# Substitutions in a helical minibinder against SCO1/2

The starting design was a 75-residue minibinder that laid two helices against Protein SCO1/2 from Hyphomicrobiales. The structures and binding effects described here may be plausible, but all were computed and none was measured.

Target sequence: MTDAPTPAIGKPFELKSHRGEIVDNAFLRGKPYLAFFGFTHCPDICPTTLFELTDLMKELGPTADGFNVIFITVDPERDDPELLKAYMTSFHQRIMALRGTKEQTQTAVKAFAAYARKVPTEGGNYTMDHTAGVYLMDADGGFRGTLDMHEPREVRLRKIQNLLDDAK

Starting design: SEERIRELRFILKVIATTIGKLMKRYMEVLEEYKKAGDTERGRELKEHMRRIMRAIIALSERYAEVMRELERELQ

The two are predicted to dock like this:
Amino acid sequence: MTDAPTPAIGKPFELKSHRGEIVDNAFLRGKPYLAFFGFTHCPDICPTTLFELTDLMKELGPTADGFNVIFITVDPERDDPELLKAYMTSFHQRIMALRGTKEQTQTAVKAFAAYARKVPTEGGNYTMDHTAGVYLMDADGGFRGTLDMHEPREVRLRKIQNLLDDAK
Amino acid sequence: SEERIRELRFILKVIATTIGKLMKRYMEVLEEYKKAGDTERGRELKEHMRRIMRAIIALSERYAEVMRELERELQ
């Protein structure tokens, strides 16, 4: 019998932020970060998660400067740079929306052991089925766990504070 | 400027579209909640509805902020 290896999380990726920055593992090194996969056509989980993260960051105040938050689109075909820039104006200003080519997107999805796929909808359109959790990454790019948005707010805040405390 | 006005109008369109999707989703979850009643699933659906409504309210406030900025630009 052979044991399957645990998938590594935090493999290399490279994307571009809605502000034009190149964001890769070297850019993110030195601070913990939160990573969340989504897309602008998402009817529910993406905007609700982004507002919940916005509220957490506002509650933390200056403490939130201690970590980065990235929102990685899984739908670069429809989430063009102009749309992402406009979309992100409704959330905390320090959340970075990241976009790349189809290939760069697949690399990022694999880097977090996540998944994403198109699901056809009415009228020849589509939605995206994707991993919905928020990844907790330490300052060295190591995986520390996830935020589940069904967890109590106090638990989510404590997980973020633990992440920040370990980075000191 | 005319460029800023176009930008603000696009932002309003994006916010309104997002609100519309959230309202449709809210109604779908409401129908599921009516079926589930006073159960553990019903309580989970009720909390889900609250999260959607908080997002709708926040976006509505943001929409109003952008509208005020647009009005200033049109003076």
């Amino acid at each position: 019998m052979t044991d399957a290896p645990t998938p590594a999380i935090g493999k290399p990726f490279e994307l571009k932020s809605h502000r034009g920055e190149i964001v890769d593992n070297a850019f993110l090194r030195g601070k913990p970060y939160l990573a969340f996969f989504g897309f602008t056509h998402c009817p529910d989980i993406c905007p609700t998660t982004l507002f919940e993260l916005t509220d957490l960051m506002k509650e933390l105040g200056p403490t939130a400067d201690g970590f980065n938050v990235i929102f990685i689109t899984v739908d670069p075909e429809r989430d063009d740079p102009e749309l992402l820039k406009a979309y992100m104006t409704s959330f905390h200003q320090r959340i970075m929306a990241l976009r790349g080519t189809k290939e760069q997107t697949q690399t990022a999805v694999k880097a977090f052991a996540a998944y994403a796929r198109k699901v056809p909808t009415e009228g020849g359109n589509y939605t995206m089925d994707h991993t919905a959790g928020v990844y907790l990454m330490d300052a060295d790019g190591g995986f520390r766990g996830t935020l589940d948005m069904h967890e109590p707010r106090e638990v989510r805040l404590r997980k973020i504070q633990n992440l920040l405390d370990d980075a000191k | 400027s005319e460029e800023r006005i176009r930008e603000l109008r696009f932002i309003l369109k994006v916010i309104a579209t997002t609100i519309g999707k959230l309202m449709k989703r809210y109604m779908e979850v409401l129908e599921e909640y009516k079926k589930a009643g006073d159960t553990e699933r019903g309580r989970e659906l009720k909390e889900h509805m609250r999260r959607i409504m908080r997002a709708i309210i926040a976006l509505s406030e943001r929409y109003a902020e952008v509208m005020r900025e647009l009005e200033r630009e049109l003076q």

On the binder's first helix, F10, I11 and V14 covered a helical patch of the target formed by E82, L83, A86, Y87 and T89. Further along, T18 and L22 met the target's P47, while K21 and R25 reached a target loop at P43 and D44, with R25 forming a salt bridge to the aspartate.

On the binder's second helix, H48 and I52 also converged on the target's D44, and R51 paired with the target's E52. The binder's A55 and A58 lay against the target's T48 and F51, respectively. Finally, the binder's R62 hydrogen-bonded to the backbone of the target's T89 and rested on the neighbouring S90.

## Step 1: F10S/K21R

With F10S/K21R, computed binding went down relative to the starting design. The ring of F10 had covered the target's E82, L83 and A86, whereas the small, polar serine only grazed A86. At position 21, arginine kept the lysine's contact with the target's P43, added one with H41 and hydrogen-bonded to the backbone of T40.

The lost aromatic packing may have outweighed the new hydrogen bond, but this step alone could not separate the two effects. The pair was dropped.

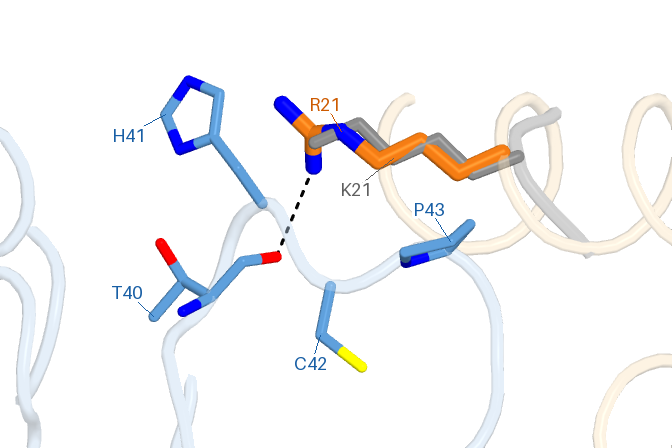
K21R beside the target's T40, H41, C42 and P43, with the old side chain in gray, the new one in orange and target residues in blue. These views use one predicted model apiece and draw its polar contacts as dashes; the discussion ignores those that don't recur across predictions.

## Step 2: L22F

L22F scored below the starting design. Phenylalanine still touched the target's P47, as leucine had, and it also reached D44. Around it, however, the binder's T18, I52 and A55 lost their respective contacts with the target's P47, D44 and T48. The larger ring probably held both helices slightly off the surface, so its own gain came at its neighbours' expense.

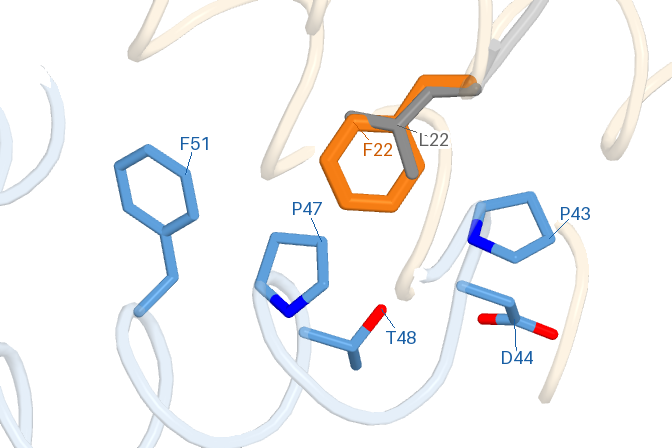
L22F with the target's P43, D44, P47, T48 and F51.

## Step 3: V14L

V14L came out far behind the starting design in the prediction. Valine had nestled among the target's L83, A86 and Y87, and leucine retained only A86. New hydrogen bonds appeared from the binder's K21 and R51 to the target backbone at H41 and M149, respectively, but did not make up the difference. Both side chains are hydrophobic, so shape was the likely problem: leucine is longer and branches further from the backbone.

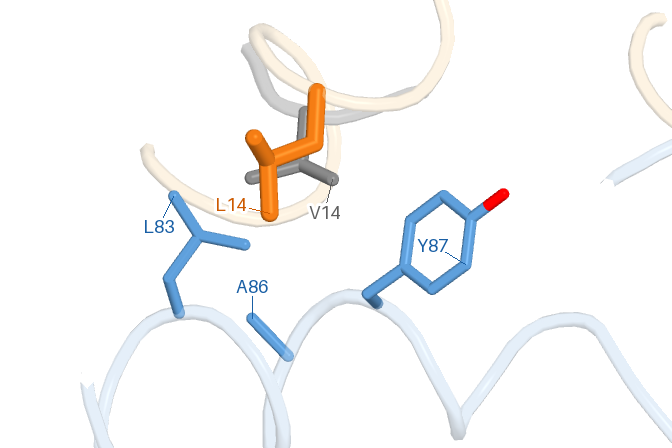
V14L with the target's L83, A86 and Y87.

## Step 4: L22P

Computed binding fell steeply from the starting level with L22P. Where leucine had rested on the target's P47, there was now no reliable placement of the binder from which to read contacts. Proline lacks the backbone NH needed for helical hydrogen bonding, so it may have distorted the first helix in the middle of its binding face.

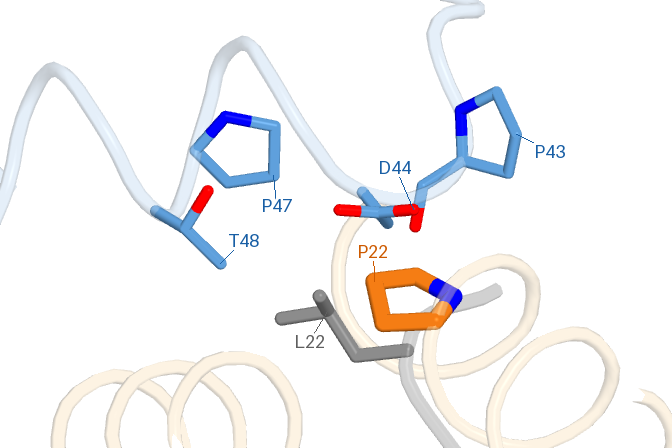
L22P near the target's P43, D44, P47 and T48.

## Step 5: L22Y

The L22Y variant was expected to be a much weaker binder than the starting design. Its position on the target was too uncertain to say what replaced leucine's contact with the target's P47. Tyrosine has the bulk of phenylalanine plus a hydroxyl that is costly to bury without a partner, and both could have been unwelcome in a snug, nonpolar site.

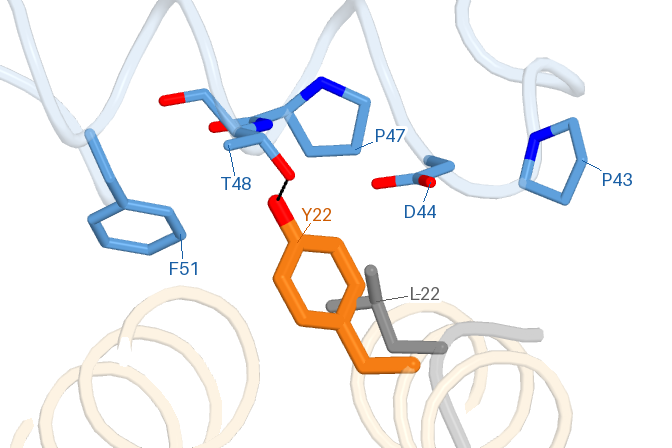
L22Y near the target's P43, D44, P47, T48 and F51.

## Step 6: H48Q

H48Q lowered computed binding compared with the starting design. Glutamine preserved the hydrogen bond to the target's D44 but lost the packing that histidine had made against the same residue. The binder's A55 also came away from the target's T48. This suggested that the flat histidine ring contributed through its shape as well as its hydrogen bond.

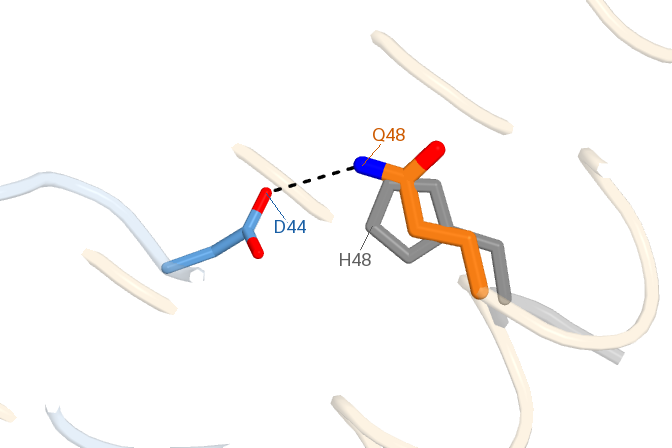
H48Q beside the target's D44.

## Step 7: L22Q

In the prediction, L22Q came out behind the starting design. Glutamine lay against the target's P47 just as leucine had, so the contacts did not explain the drop. One possibility is that a polar amide gave up water and received little in return from the nonpolar proline ring. The starting design remained the best design so far.

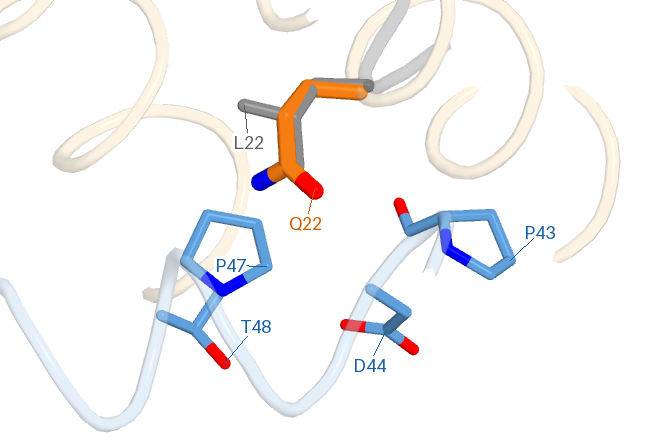
L22Q with the target's P43, D44, P47 and T48.

## Step 8: A55V

With A55V, computed binding went up over the starting design. Alanine had reached only the target's T48, while valine also engaged P47 and F51. Its extra methyl groups seem to have filled spare room between the proline and the aromatic ring, adding hydrophobic contact with little flexibility to lose.

The binder's H48 stopped packing against the target's D44, but the balance was still favorable. A55V was carried forward.

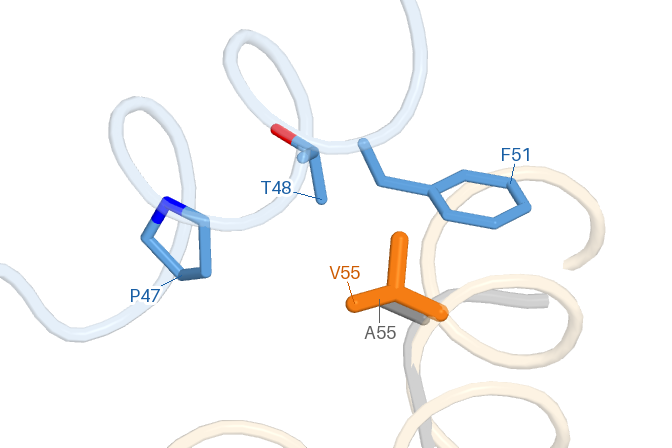
A55V with the target's P47, T48 and F51.

## Step 9: L59E

Added to the A55V design, L59E scored far below it. Leucine had only brushed the target's S90, yet the glutamate variant could not be placed on the target with any certainty. So light a contact hardly accounted for so large an effect. The charge may have been poorly solvated at the edge of the interface, or the leucine may have helped hold the binder's helices together.

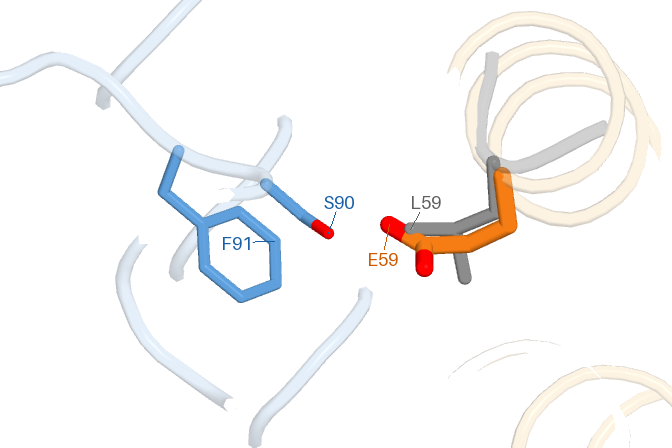
L59E, with the variant laid onto the earlier design's pose, near the target's S90 and F91.

## Step 10: K21R

K21R came out ahead of the A55V design in the prediction. Lysine in that design already touched the target's H41 and P43. Arginine kept both and added a hydrogen bond to the backbone of the target's T40, a plausible source of the gain, since a guanidinium group is well suited to exposed loop carbonyls.

The result also pointed to F10S as the likely liability in step 1, although the backgrounds differed. A55V/K21R became the best design so far.

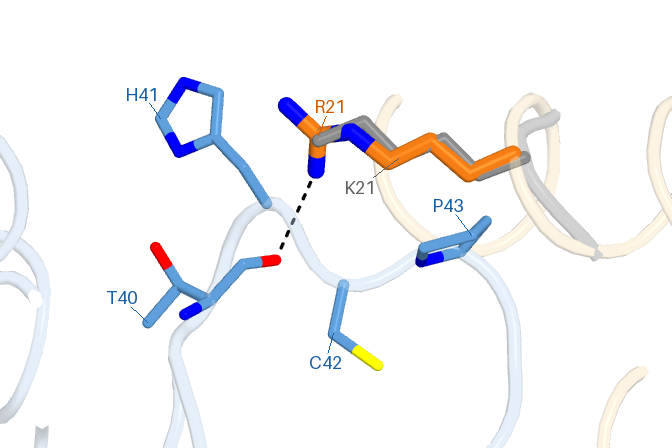
K21R beside the target's T40, H41, C42 and P43.

## Step 11: E40A/A58G

E40A/A58G scored about level with the best design so far. Binder position 40 had no lasting contact with the target as either glutamate or alanine. At position 58, removing the methyl group left glycine only skimming the target's F51. That contact may have been of modest value, though the two substitutions could also have offset each other. Neither was kept.

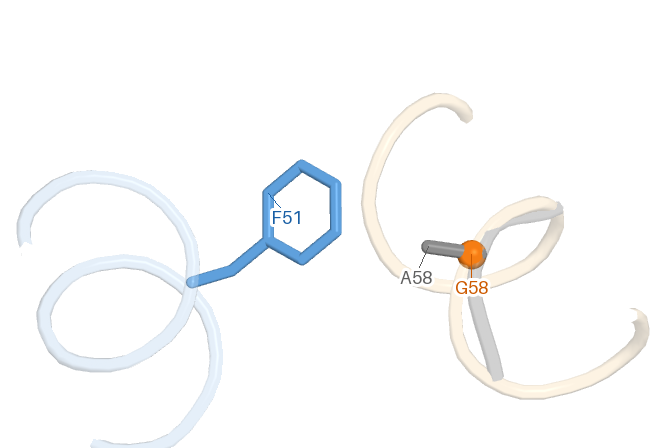
A58G beside the target's F51.

## Step 12: F10L

Computed binding hardly moved when F10L was added to the best design so far. Leucine kept the contacts with the target's E82 and A86, but neither it nor the binder's V14 now met the target's L83. A sizeable aliphatic side chain apparently covered enough of this patch to stand in for the ring. With no clear gain, F10 stayed.

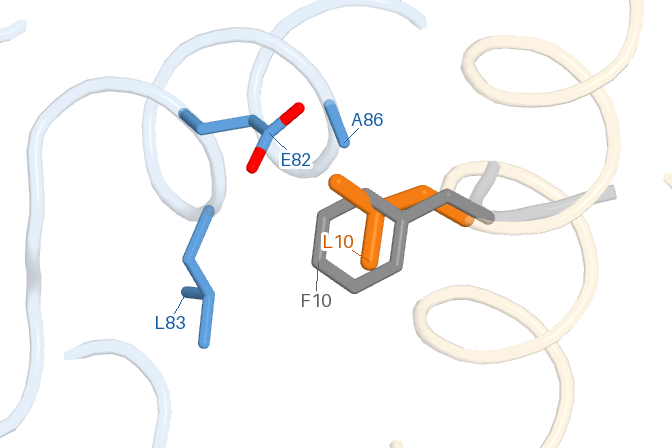
F10L with the target's E82, L83 and A86.

## Step 13: R54K

The R54K variant was expected to bind about as well as the best design so far. In that design, R54 lay against the target's F51 and formed a salt bridge with the target's D55. Lysine kept the F51 contact and lost the bridge, which suggested that the ion pair added little, as is common where water competes for the charges. The substitution was not adopted.

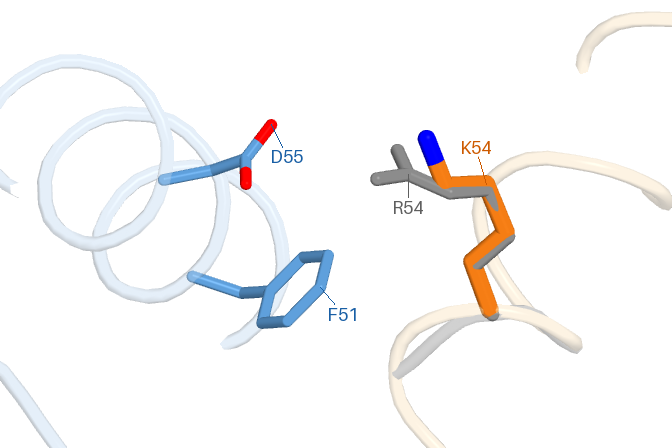
R54K with the target's F51 and D55.

## Step 14: L45A/S60K

L45A/S60K scored above the best design so far. Both positions lie on the binder's second helix, and neither made a persistent contact with the target before or after, so the contacts offered no explanation. Alanine favors helices, and lysine does so more than serine, so the effect might have come through the binder's own fold. Neither substitution was tried alone, and both were carried forward alongside A55V and K21R.

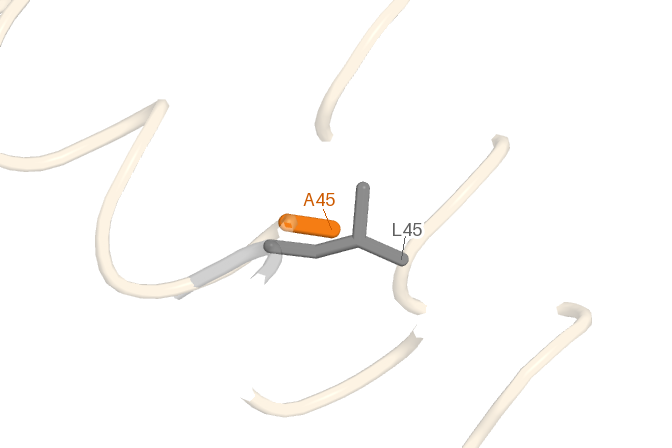
L45A, with no target residue close enough to be drawn.

## Step 15: R54M

R54M left computed binding essentially unchanged from the design of step 14. There, R54 rested on the target's F51, and its salt bridge was with the target's E52. Methionine retained the F51 contact without any charge pairing. Together with R54K, this implied that the bridge was dispensable as long as an extended side chain still covered the ring. Arginine was retained.

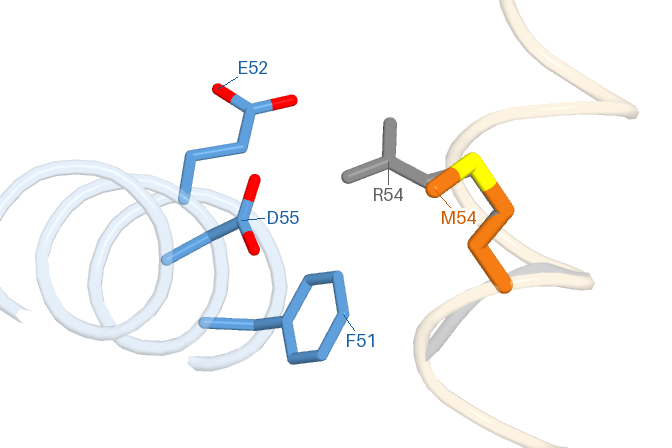
R54M with the target's F51, E52 and D55.

## Step 16: V14M

V14M fell far behind the best design so far in the prediction. Methionine touched the target's L83 and Y87 but lost A86, the reverse of what leucine had done in step 3. Neither longer side chain reproduced valine's whole footprint, which supported the idea that this site needed a compact shape.

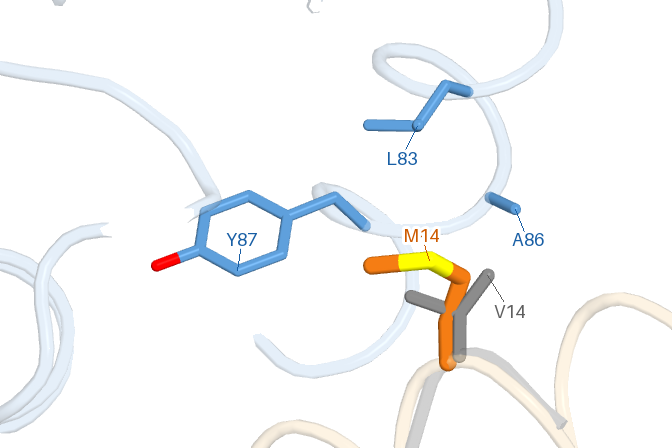
V14M with the target's L83, A86 and Y87.

## Step 17: F10Y

With F10Y, the prediction was about even with the best design so far. Tyrosine covered the target's E82, L83 and A86 just as phenylalanine had, and its hydroxyl brought no evident benefit or penalty. The substitution was not carried forward.

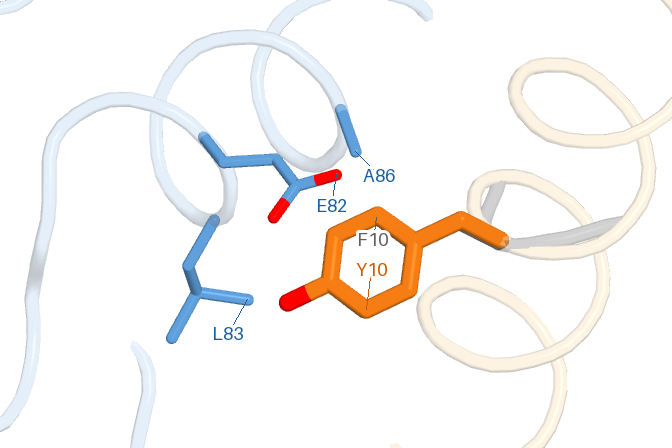
F10Y with the target's E82, L83 and A86.

## The final design: K21R/L45A/A55V/S60K

The best design overall was the one reached in step 14. It was expected to be a much stronger binder than the starting design, and its interface was predicted with confidence.

Final design: SEERIRELRFILKVIATTIGRLMKRYMEVLEEYKKAGDTERGREAKEHMRRIMRVIIALKERYAEVMRELERELQ

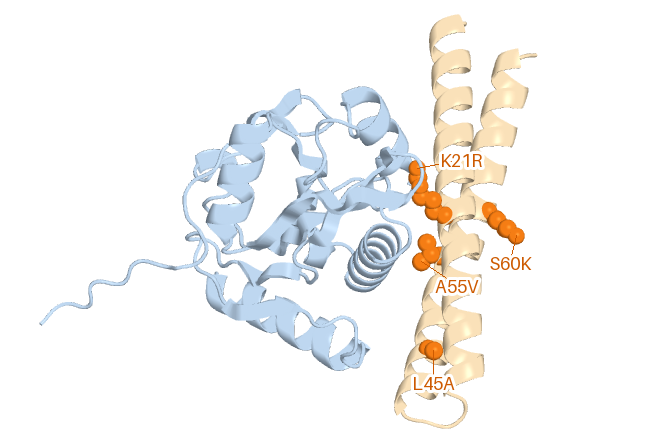
The whole final complex, with the target in pale blue, the binder in pale orange and the side chains that differ from the start as orange spheres.

## What this target wants from a binder

The predictions favored closely fitted hydrophobic side chains on two target patches. At the target's L83, A86 and Y87, binder position 14 did best as valine, while nearby position 10 accepted phenylalanine, tyrosine or leucine. Around the target's P47, T48 and F51, the preferred binder residues were leucine at 22 and valine at 55.

Along the target's loop from T40 to D44, they favored polar side chains that also pack: arginine at binder position 21 for the backbone hydrogen bond, and histidine at 48 against the aspartate. The binder's R25 salt bridge and R62 backbone hydrogen bond were present in both the starting and final designs, though never tested by substitution. Position 54 was permissive, with arginine, lysine and methionine all covering the target's F51.

On the binder, the predictions argued against longer side chains at 14, against aromatics, glutamine or proline at 22, and against glutamine at 48. Serine at 10 was probably unfavorable too, and glutamate at 59 was strongly disfavored even though the original leucine scarcely reached the target.